The target was profilin from Eurotiomycetes.

Target sequence: MKVIVDSFKPTSRDDEVKEVQSSGFFVGGEKYVTLKSDDSRLYGKKGKEGIVIVKTKKALLIAHYPETVQPGAATNTVETLGDYLSGLGY

Starting nanobody, numbered sequentially along its chain: QVQLQESGGGLVQPGGSLRLSCAASGTISDDDIMGWYRQAPGKERELVASIFTNGLTAYAESVEGRFTISRDNVKNTLYLQMNSLKPEDTAMYYCRDLNKNSWGQGTQVTVSS

The predicted pose of the binder on its target:
């Protein structure tokens, strides 16, 4: 999880490459290739399936999406979950 | 209006498994977002897992790889398969229909040696 947690921290330089960008990351012993990351989300894939790691105030959430879900739709779905959780103080 | 009833809780040793069920007494729409939450004594309810109509599933990091959420639209039932249970998983588990903001009454899961 250190590599994943570090992916949500700003780099000290604009050209610094985070470890997840160069090496990917592991979830549950499975390796994922990084598609993109920002300060609250880390997107990866393993074969045709995707994963999104979501940082909230209270927790890290692990979202899995099948091949039939396009990355844009996965983003919208994760935002919808975030909206519902905000109503619970997450 | 939908009413949700959880079942399948119980006492289990660490490393054991349980399968929770959530039966609806109304219609769970194909569009409804369903989830499992849990609450340990003295703590706030926390998300355990959610399942979306598009096939996306989401898990709290603490249960990822051990728990599996699923739904059976024919039986109008939501499931949570819980494997490799730990004492930290001890809590009251609640089923929720996020779209209708409906909660069940809960089923107790106790993991103790």
């Amino acid at each position: 999880m250190k590599v994943i947690v570090d992916s949500f921290k700003p780099t000290s330089r604009d050209d610094e490459v985070k470890e997840v960008q160069s090496s990917g990351f592991f979830v549950g012993g499975e390796k994922y290739v990084t598609l993109k990351s920002d300060d609250s989300r880390l997107y990866g894939k393993k074969g045709k399936e995707g994963i999104v790691i979501v940082k909230t105030k209270k927790a890290l959430l692990i979202a899995h999406y099948p091949e039939t879900v396009q990355p844009g739709a996965a983003t919208n779905t994760v935002e919808t979950l975030g909206d519902y959780l905000s109503g619970l103080g997450y | 209006q939908v009413q949700l009833q959880e079942s399948g809780g119980g006492l289990v040793q660490p490393g054991g498994s349980l399968r929770l069920s959530c039966a609806a007494s109304g219609t769970i729409s194909d569009d409804d977002i369903m989830g499992w939450y849990r609450q340990a004594p003295g703590k706030e309810r926390e998300l355990v897992a959610s399942i979306f109509t598009n096939g996306l599933t989401a898990y709290a990091e603490s249960v990822e790889g051990r728990f599996t959420i699923s739904r059976d639209n024919v039986k109008n039932t939501l499931y949570l398969q819980m494997n490799s249970l730990k004492p930290e998983d001890t809590a009251m588990y609640y089923c929720r229909d996020l779209n209708k903001n409906s909660w069940g009454q809960g089923t107790q899961v106790t993991v103790s040696s």

All structures and binding changes described here were computed from predicted interfaces, and none was measured.

## Round 1: Position 55

The edit Gly55→His changed a CDR2 residue that only grazed the target's His64 and Pro66. With it applied, predicted binding fell far below that of the starting design, which remained the incumbent, the best design so far. No reliable binding pose emerged. Glycine allows tight turns and takes little room, and this loop may have needed either property.

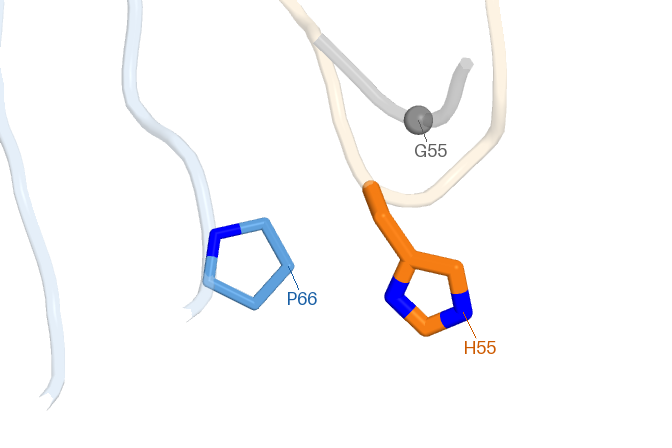
Gly55→His is shown near the target's Pro66, with the old residue in gray, the new side chain in orange and the target in blue. The close-ups each come from a single predicted structure, whose polar contacts are dashed; the text goes by what most predictions agree on, which may be fewer bonds.

## Round 2: Positions 54 and 57

Asn54→Trp/Thr57→Ile also altered CDR2. Asn54 had touched the target's Val69 and hydrogen-bonded to its Thr77, while Thr57 shared a backbone hydrogen bond with its His64. After these edits, the binder was predicted to hold on far more loosely than the incumbent. Its placement became uncertain. Replacing a small amide with a bulky ring plausibly caused crowding, although Ile57 could also have contributed.

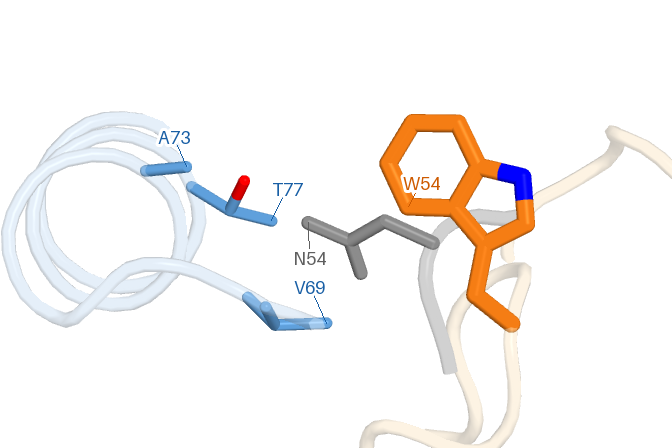
Asn54→Trp is shown with the target's Val69, Ala73 and Thr77.

## Round 3: Position 56

Leu56→Met replaced a CDR2 side chain that lay against the target's Ala63, Tyr65, Ala74 and Thr77. Under this edit, predicted affinity rose sharply, and the variant became the incumbent. Met56 gave up Ala63 but reached the target's Val69 and kept the other contacts. Methionine is unbranched and flexible, which probably let it follow this largely nonpolar pocket better than leucine could.

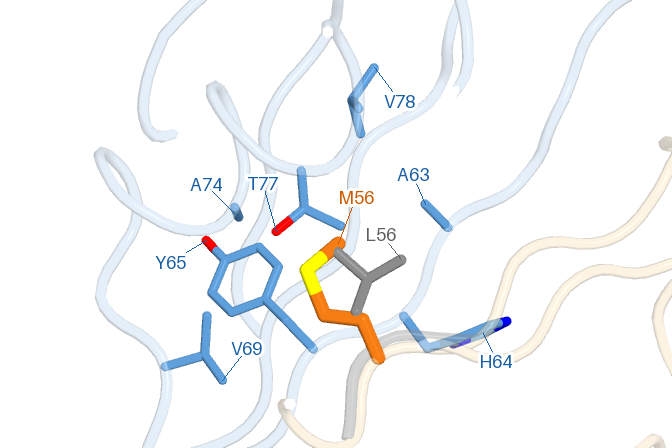
Leu56→Met is shown among target residues including Ala63, Tyr65, Val69, Ala74 and Thr77.

## Round 4: Positions 33, 54 and 56

Ile33→Val/Asn54→Ile/Met56→Gln changed a CDR1 residue resting on the target's Tyr84, the hydrogen-bond partner of its Thr77, and the new methionine in the pocket. With these edits, binding was predicted to be greatly reduced. The complex had no dependable pose. Glutamine resembles methionine in length but is polar, and isoleucine lacks asparagine's amide, so there were several plausible causes.

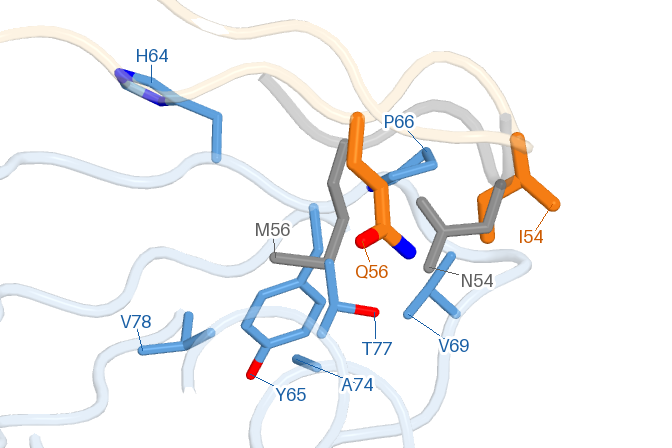
Met56→Gln and Asn54→Ile are laid onto the earlier design's pose, near the target's Tyr65, Val69, Ala74 and Thr77.

## Round 5: Positions 52, 54 and 55

Phe52→His/Asn54→Ser/Gly55→Leu fell within CDR2. On the target, Phe52 had covered Thr77 and Leu81, Asn54 had engaged Val69 and Thr77, and Gly55 had brushed Pro66. Afterwards, the modelled grip was far looser than the incumbent's.

His52 lost the Leu81 contact, Ser54 lost the hydrogen bond, and Leu55 added little. Although the binder's Ile33 reached Leu81, its Met56 slipped off Val69 and Ala74, suggesting that the edits together disturbed the whole loop's fit.

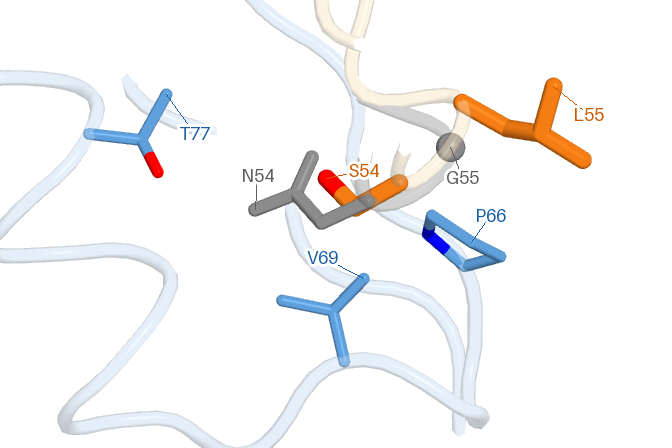
Gly55→Leu and Asn54→Ser are shown beside the target's Pro66, Val69 and Thr77.

## Round 6: Position 56

Met56→Ile exchanged the side chain contacting the target's Tyr65, Val69, Ala74 and Thr77. Under this edit, computed affinity dropped steeply. Ile56 touched the same residues, but the binder's Asn54 lost Val69 and its framework Tyr37 lost the target's Leu88. Isoleucine branches close to the backbone and may have shifted the binder's seating. Keeping the same neighbours did not guarantee the same fit.

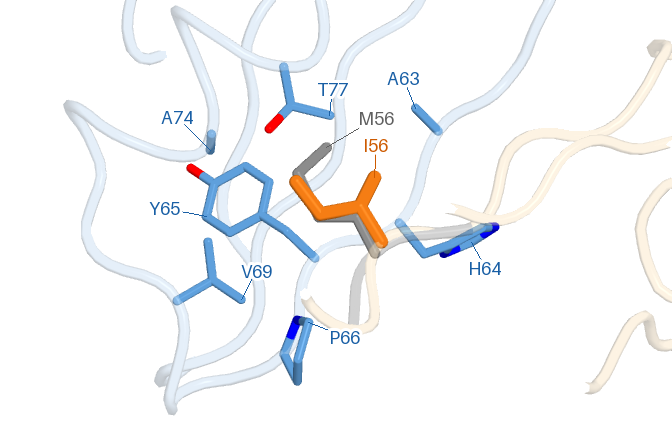
Met56→Ile is shown among target residues including Tyr65, Val69, Ala74 and Thr77.

## Round 7: Positions 56 and 57

Met56→Leu/Thr57→Val restored the original pocket residue and changed its neighbour, whose backbone paired with the target's His64. With both applied, binding was expected to be reduced. Leu56 again touched the target's Ala63 instead of Val69, while Val57 kept the backbone bond. Losing methionine was the likely cause given round 3, though valine's own effect was not isolated.

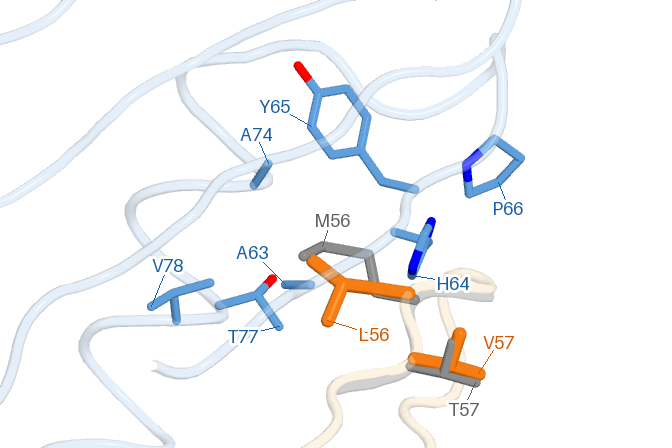
Met56→Leu and Thr57→Val are shown with target residues including Ala63, His64, Tyr65 and Thr77.

## Round 8: Position 96

Arg96→Val shortened a CDR3 residue that had only light contact with the target's Tyr84 and Leu88. After the edit, the binder was predicted to hold on more loosely than the incumbent. Val96 made no lasting contact, and the binder's Tyr37 lost Leu88. The long arginine may have helped organize this edge of the interface despite touching so little.

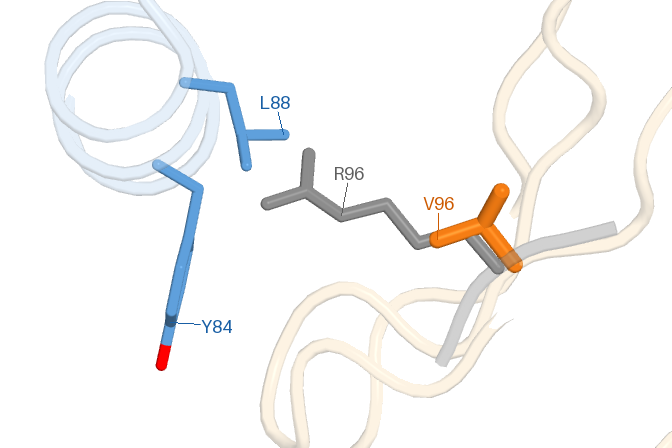
Arg96→Val is shown near the target's Tyr84 and Leu88.

## Round 9: Positions 58, 59 and 98

Ala58→Val/Tyr59→Phe/Leu98→Ile spanned CDR2 and CDR3. Ala58 had touched the target's Ala63, Tyr59 had lain on its His64 with a backbone bond to Ile62, and Leu98 had met its Tyr84. Under these edits, predicted affinity went up, and all three entered the incumbent.

Val58 kept Ala63 and also reached the target's Leu81, while Phe59 and Ile98 preserved their predecessors' contacts. Filling a small nonpolar gap with valine was a reasonable explanation, but no edit was tested separately.

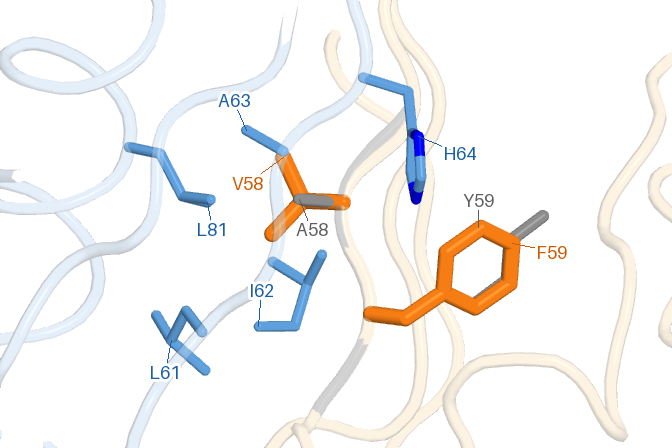
Tyr59→Phe and Ala58→Val are shown against target residues including Ile62, Ala63, His64 and Leu81.

## Round 10: Positions 55 and 58

Gly55→Ile/Val58→Phe enlarged both the glycine skimming the target's His64 and Pro66 and the valine touching its Ala63 and Leu81. With these edits, modelled binding was much weaker. No convincing pose was found. Position 55 had already fared badly with histidine, and a ring at 58 may have overfilled the available space.

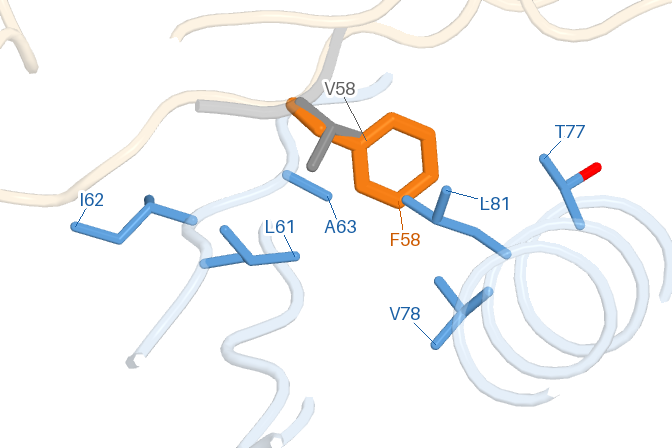
Val58→Phe is shown among target residues including Leu61, Ala63, Val78 and Leu81.

## Round 11: Positions 54 and 58

Asn54→Phe/Val58→Phe put rings in place of the asparagine contacting the target's Val69 and Thr77 and the valine contacting its Ala63 and Leu81. After these edits, the predicted hold was far looser than the incumbent's. The binder again could not be placed with confidence. Crowding at either position, or loss of the amide's hydrogen bond, could have been responsible.

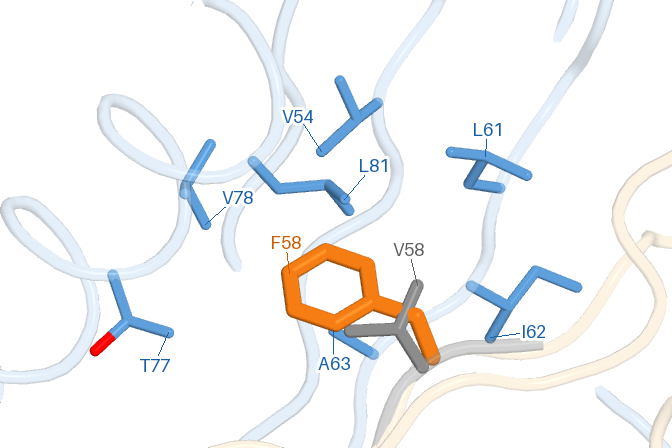
Val58→Phe is shown with surrounding target residues including Val54, Leu61, Ala63 and Leu81.

## Round 12: Positions 56, 98 and 100

Met56→Ile/Ile98→Leu/Lys100→Thr changed the pocket methionine, a CDR3 contact with the target's Tyr84, and a CDR3 lysine with no persistent partner. Under these edits, computed affinity went down.

Each position kept its contact pattern, and the binder's Ser50 gained the target's Leu81. However, the binder's Asn54 lost its bond to Thr77 and its Ile33 left Tyr84. As in round 6, Ile56 came with a disturbance next door, making it the likeliest cause, though not a proven one.

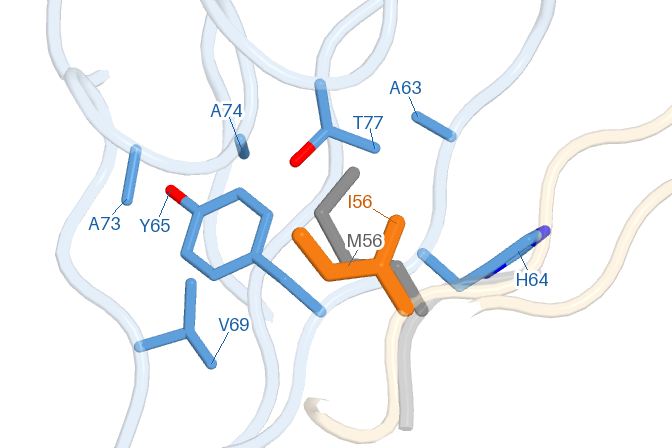
Met56→Ile is shown near target residues including Tyr65, Val69, Ala74 and Thr77.

## Round 13: Position 33

Ile33→Pro replaced the CDR1 side chain resting on the target's Tyr84. With this edit, predicted binding was reduced. Pro33 only grazed the tyrosine. Proline's short side chain curls back onto its own backbone, so it probably left some of that aromatic surface uncovered.

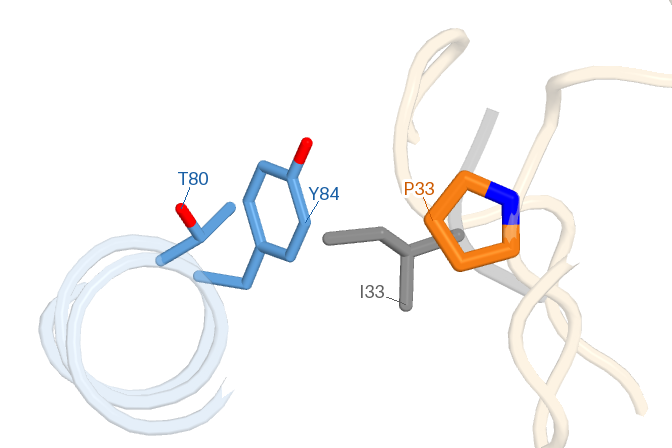
Ile33→Pro is shown near the target's Thr80 and Tyr84.

## Round 14: Position 99

Asn99→Asp placed a negative charge on a CDR3 residue in slight contact with the target's Tyr84. Afterwards, the binder was expected to hold on much more loosely than the incumbent. Asp99 formed a hydrogen bond to Tyr84, while the framework's Arg45 lost a backbone bond to the target's Lys58. These contacts did not readily explain so large a loss, although drawing a charge away from water may have been costly.

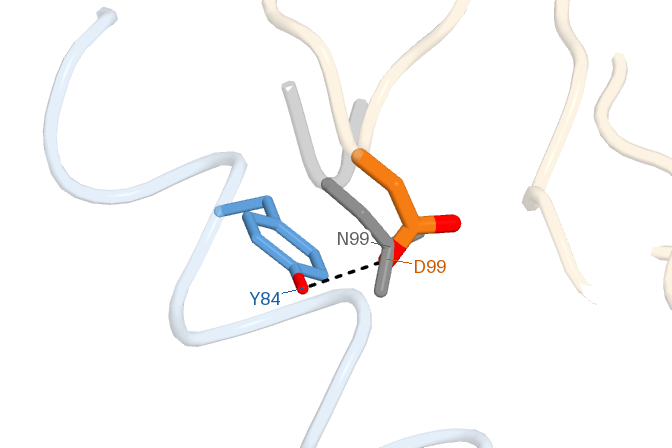
Asn99→Asp is shown beside the target's Tyr84.

## Round 15: Positions 52, 59 and 96

The edits were Phe52→His/Phe59→Leu/Arg96→Trp. On the target, Phe52 had covered Thr77 and Leu81, Phe59 had lain on His64, and Arg96 had brushed Tyr84, Leu85 and Leu88. Under this combination, predicted affinity fell sharply.

Trp96 settled against Tyr84 and Leu88, but the binder's Tyr37 lost Leu85 and Leu88, perhaps displaced by the new ring. His52 again missed Leu81, and Leu59 kept its backbone bond but lost His64. The scattered losses apparently outweighed the new packing.

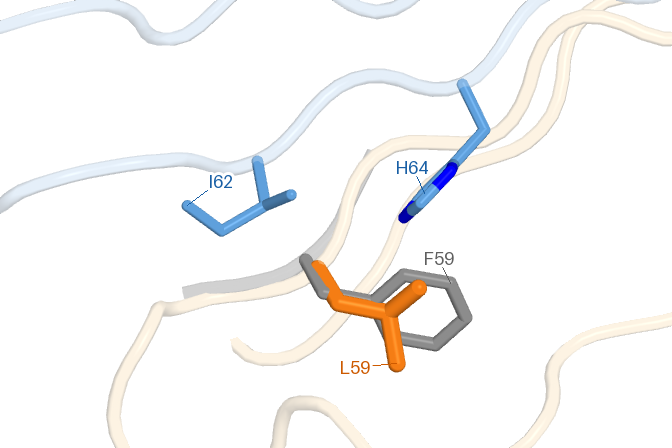
Phe59→Leu is shown with the target's Ile62 and His64.

## Round 16: Positions 33 and 98

Ile33→Pro/Ile98→Tyr changed two isoleucines that both lay against the target's Tyr84. With both applied, predicted binding was enhanced, and the pair entered the incumbent.

Pro33 again only skimmed Tyr84, but Tyr98 lay against it, and the binder's Arg96 now both packed on it and hydrogen-bonded to its backbone. Since Pro33 alone had been unfavorable on the same incumbent, the gain pointed to Tyr98, perhaps through ring contact and a better-seated arginine. Whether proline helped make room remained unknown.

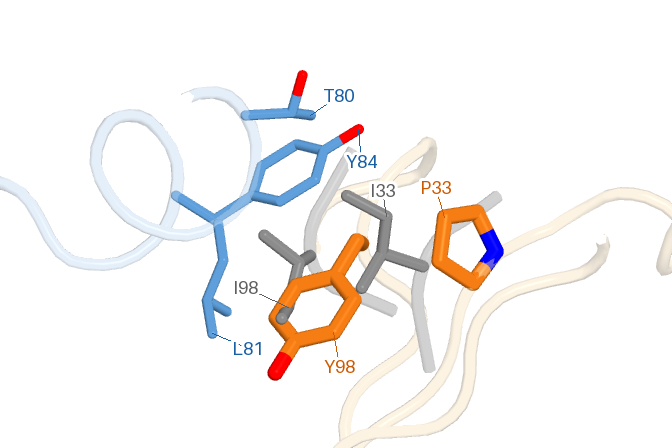
Ile98→Tyr and Ile33→Pro are shown around the target's Thr80, Leu81 and Tyr84.

## Round 17: Position 58

Val58→Tyr altered only the residue tucked against the target's Ala63 and Leu81. After this edit, the modelled hold was far looser than the incumbent's. No trustworthy pose emerged, as with both Phe58 variants. Together they suggested a space large enough for valine but too tight for an aromatic ring.

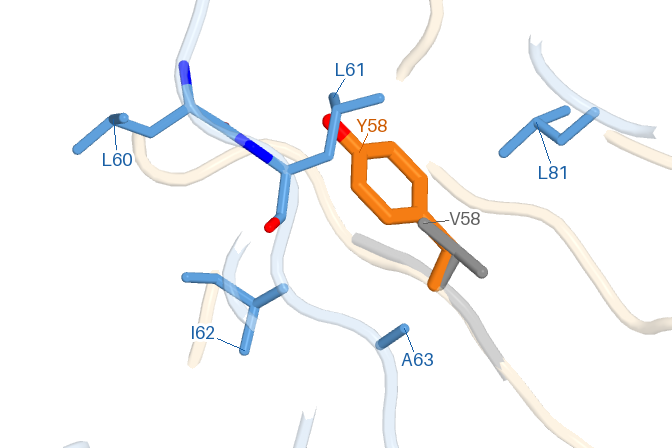
Val58→Tyr is laid onto the earlier design's pose, among target residues including Leu61, Ala63 and Leu81.

## Round 18: Positions 59 and 98

Phe59→Tyr/Tyr98→Phe added a hydroxyl to the ring on the target's His64 and removed one from the ring on its Tyr84. Under these edits, computed affinity went down.

Tyr59 kept the same contacts and Phe98 even gained the target's Leu81. However, the binder's Arg96 no longer packed on Tyr84, and its Arg45 lost the bond to the target's Lys58. Tyr98's hydroxyl may have helped position the arginine at 96, but the two edits could not be separated.

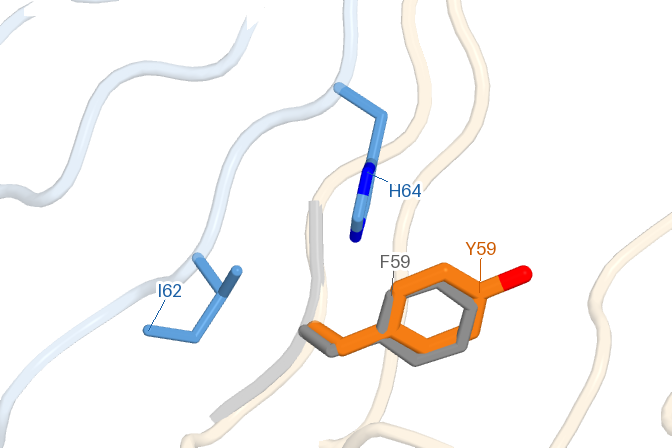
Phe59→Tyr is shown with the target's Ile62 and His64.

## The final design

The best design came from round 16. It carried Ile33→Pro/Leu56→Met/Ala58→Val/Tyr59→Phe/Leu98→Tyr and was predicted to bind far better than the starting nanobody, with a confidently modelled interface.

Final sequence: QVQLQESGGGLVQPGGSLRLSCAASGTISDDDPMGWYRQAPGKERELVASIFTNGMTVFAESVEGRFTISRDNVKNTLYLQMNSLKPEDTAMYYCRDYNKNSWGQGTQVTVSS

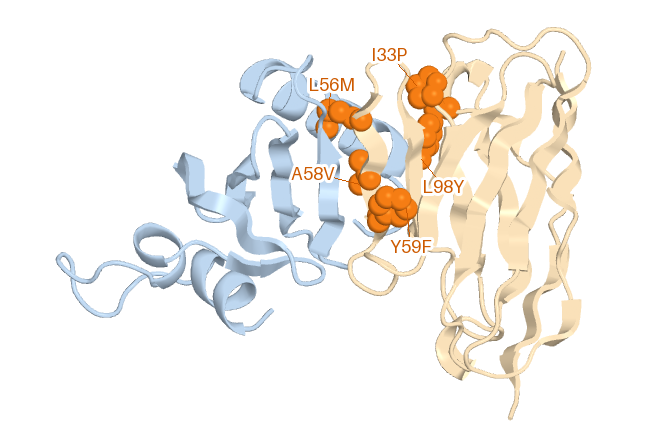
The final complex is shown with the target in pale blue, the binder in pale orange and the side chains that differ from the start as orange spheres.

## What this target wanted

The predictions favored a closely fitted CDR2. The backbones of binder residues 57, 59 and 61 paired with the target's His64, Ile62 and Leu60, extending its sheet. Around that pairing, the preferred side chains were a flexible, nonpolar methionine at 56, a compact valine at 58, and phenylalanines at 52 and 59, covering the target's Leu81 and His64 respectively. Gly55 seemed best left alone, as did Asn54 with its bond to the target's Thr77, though Asn54 was only ever changed alongside other residues.

At the target's Tyr84, the predictions favored a CDR3 with a long arginine at 96, a tyrosine at 98 and a neutral asparagine at 99. The unedited framework also carried part of the interface: Tyr37 and Leu47 covered the target's leucine-rich patch around Leu85, Glu44 formed a salt bridge with its Lys58, and Glu64 hydrogen-bonded to its His64.

The predictions argued against larger residues at binder position 55, branched or polar replacements at 56, rings at 58, a short side chain at 96 and a negative charge at 99. A new contact was a poor bargain when it disturbed those already in place.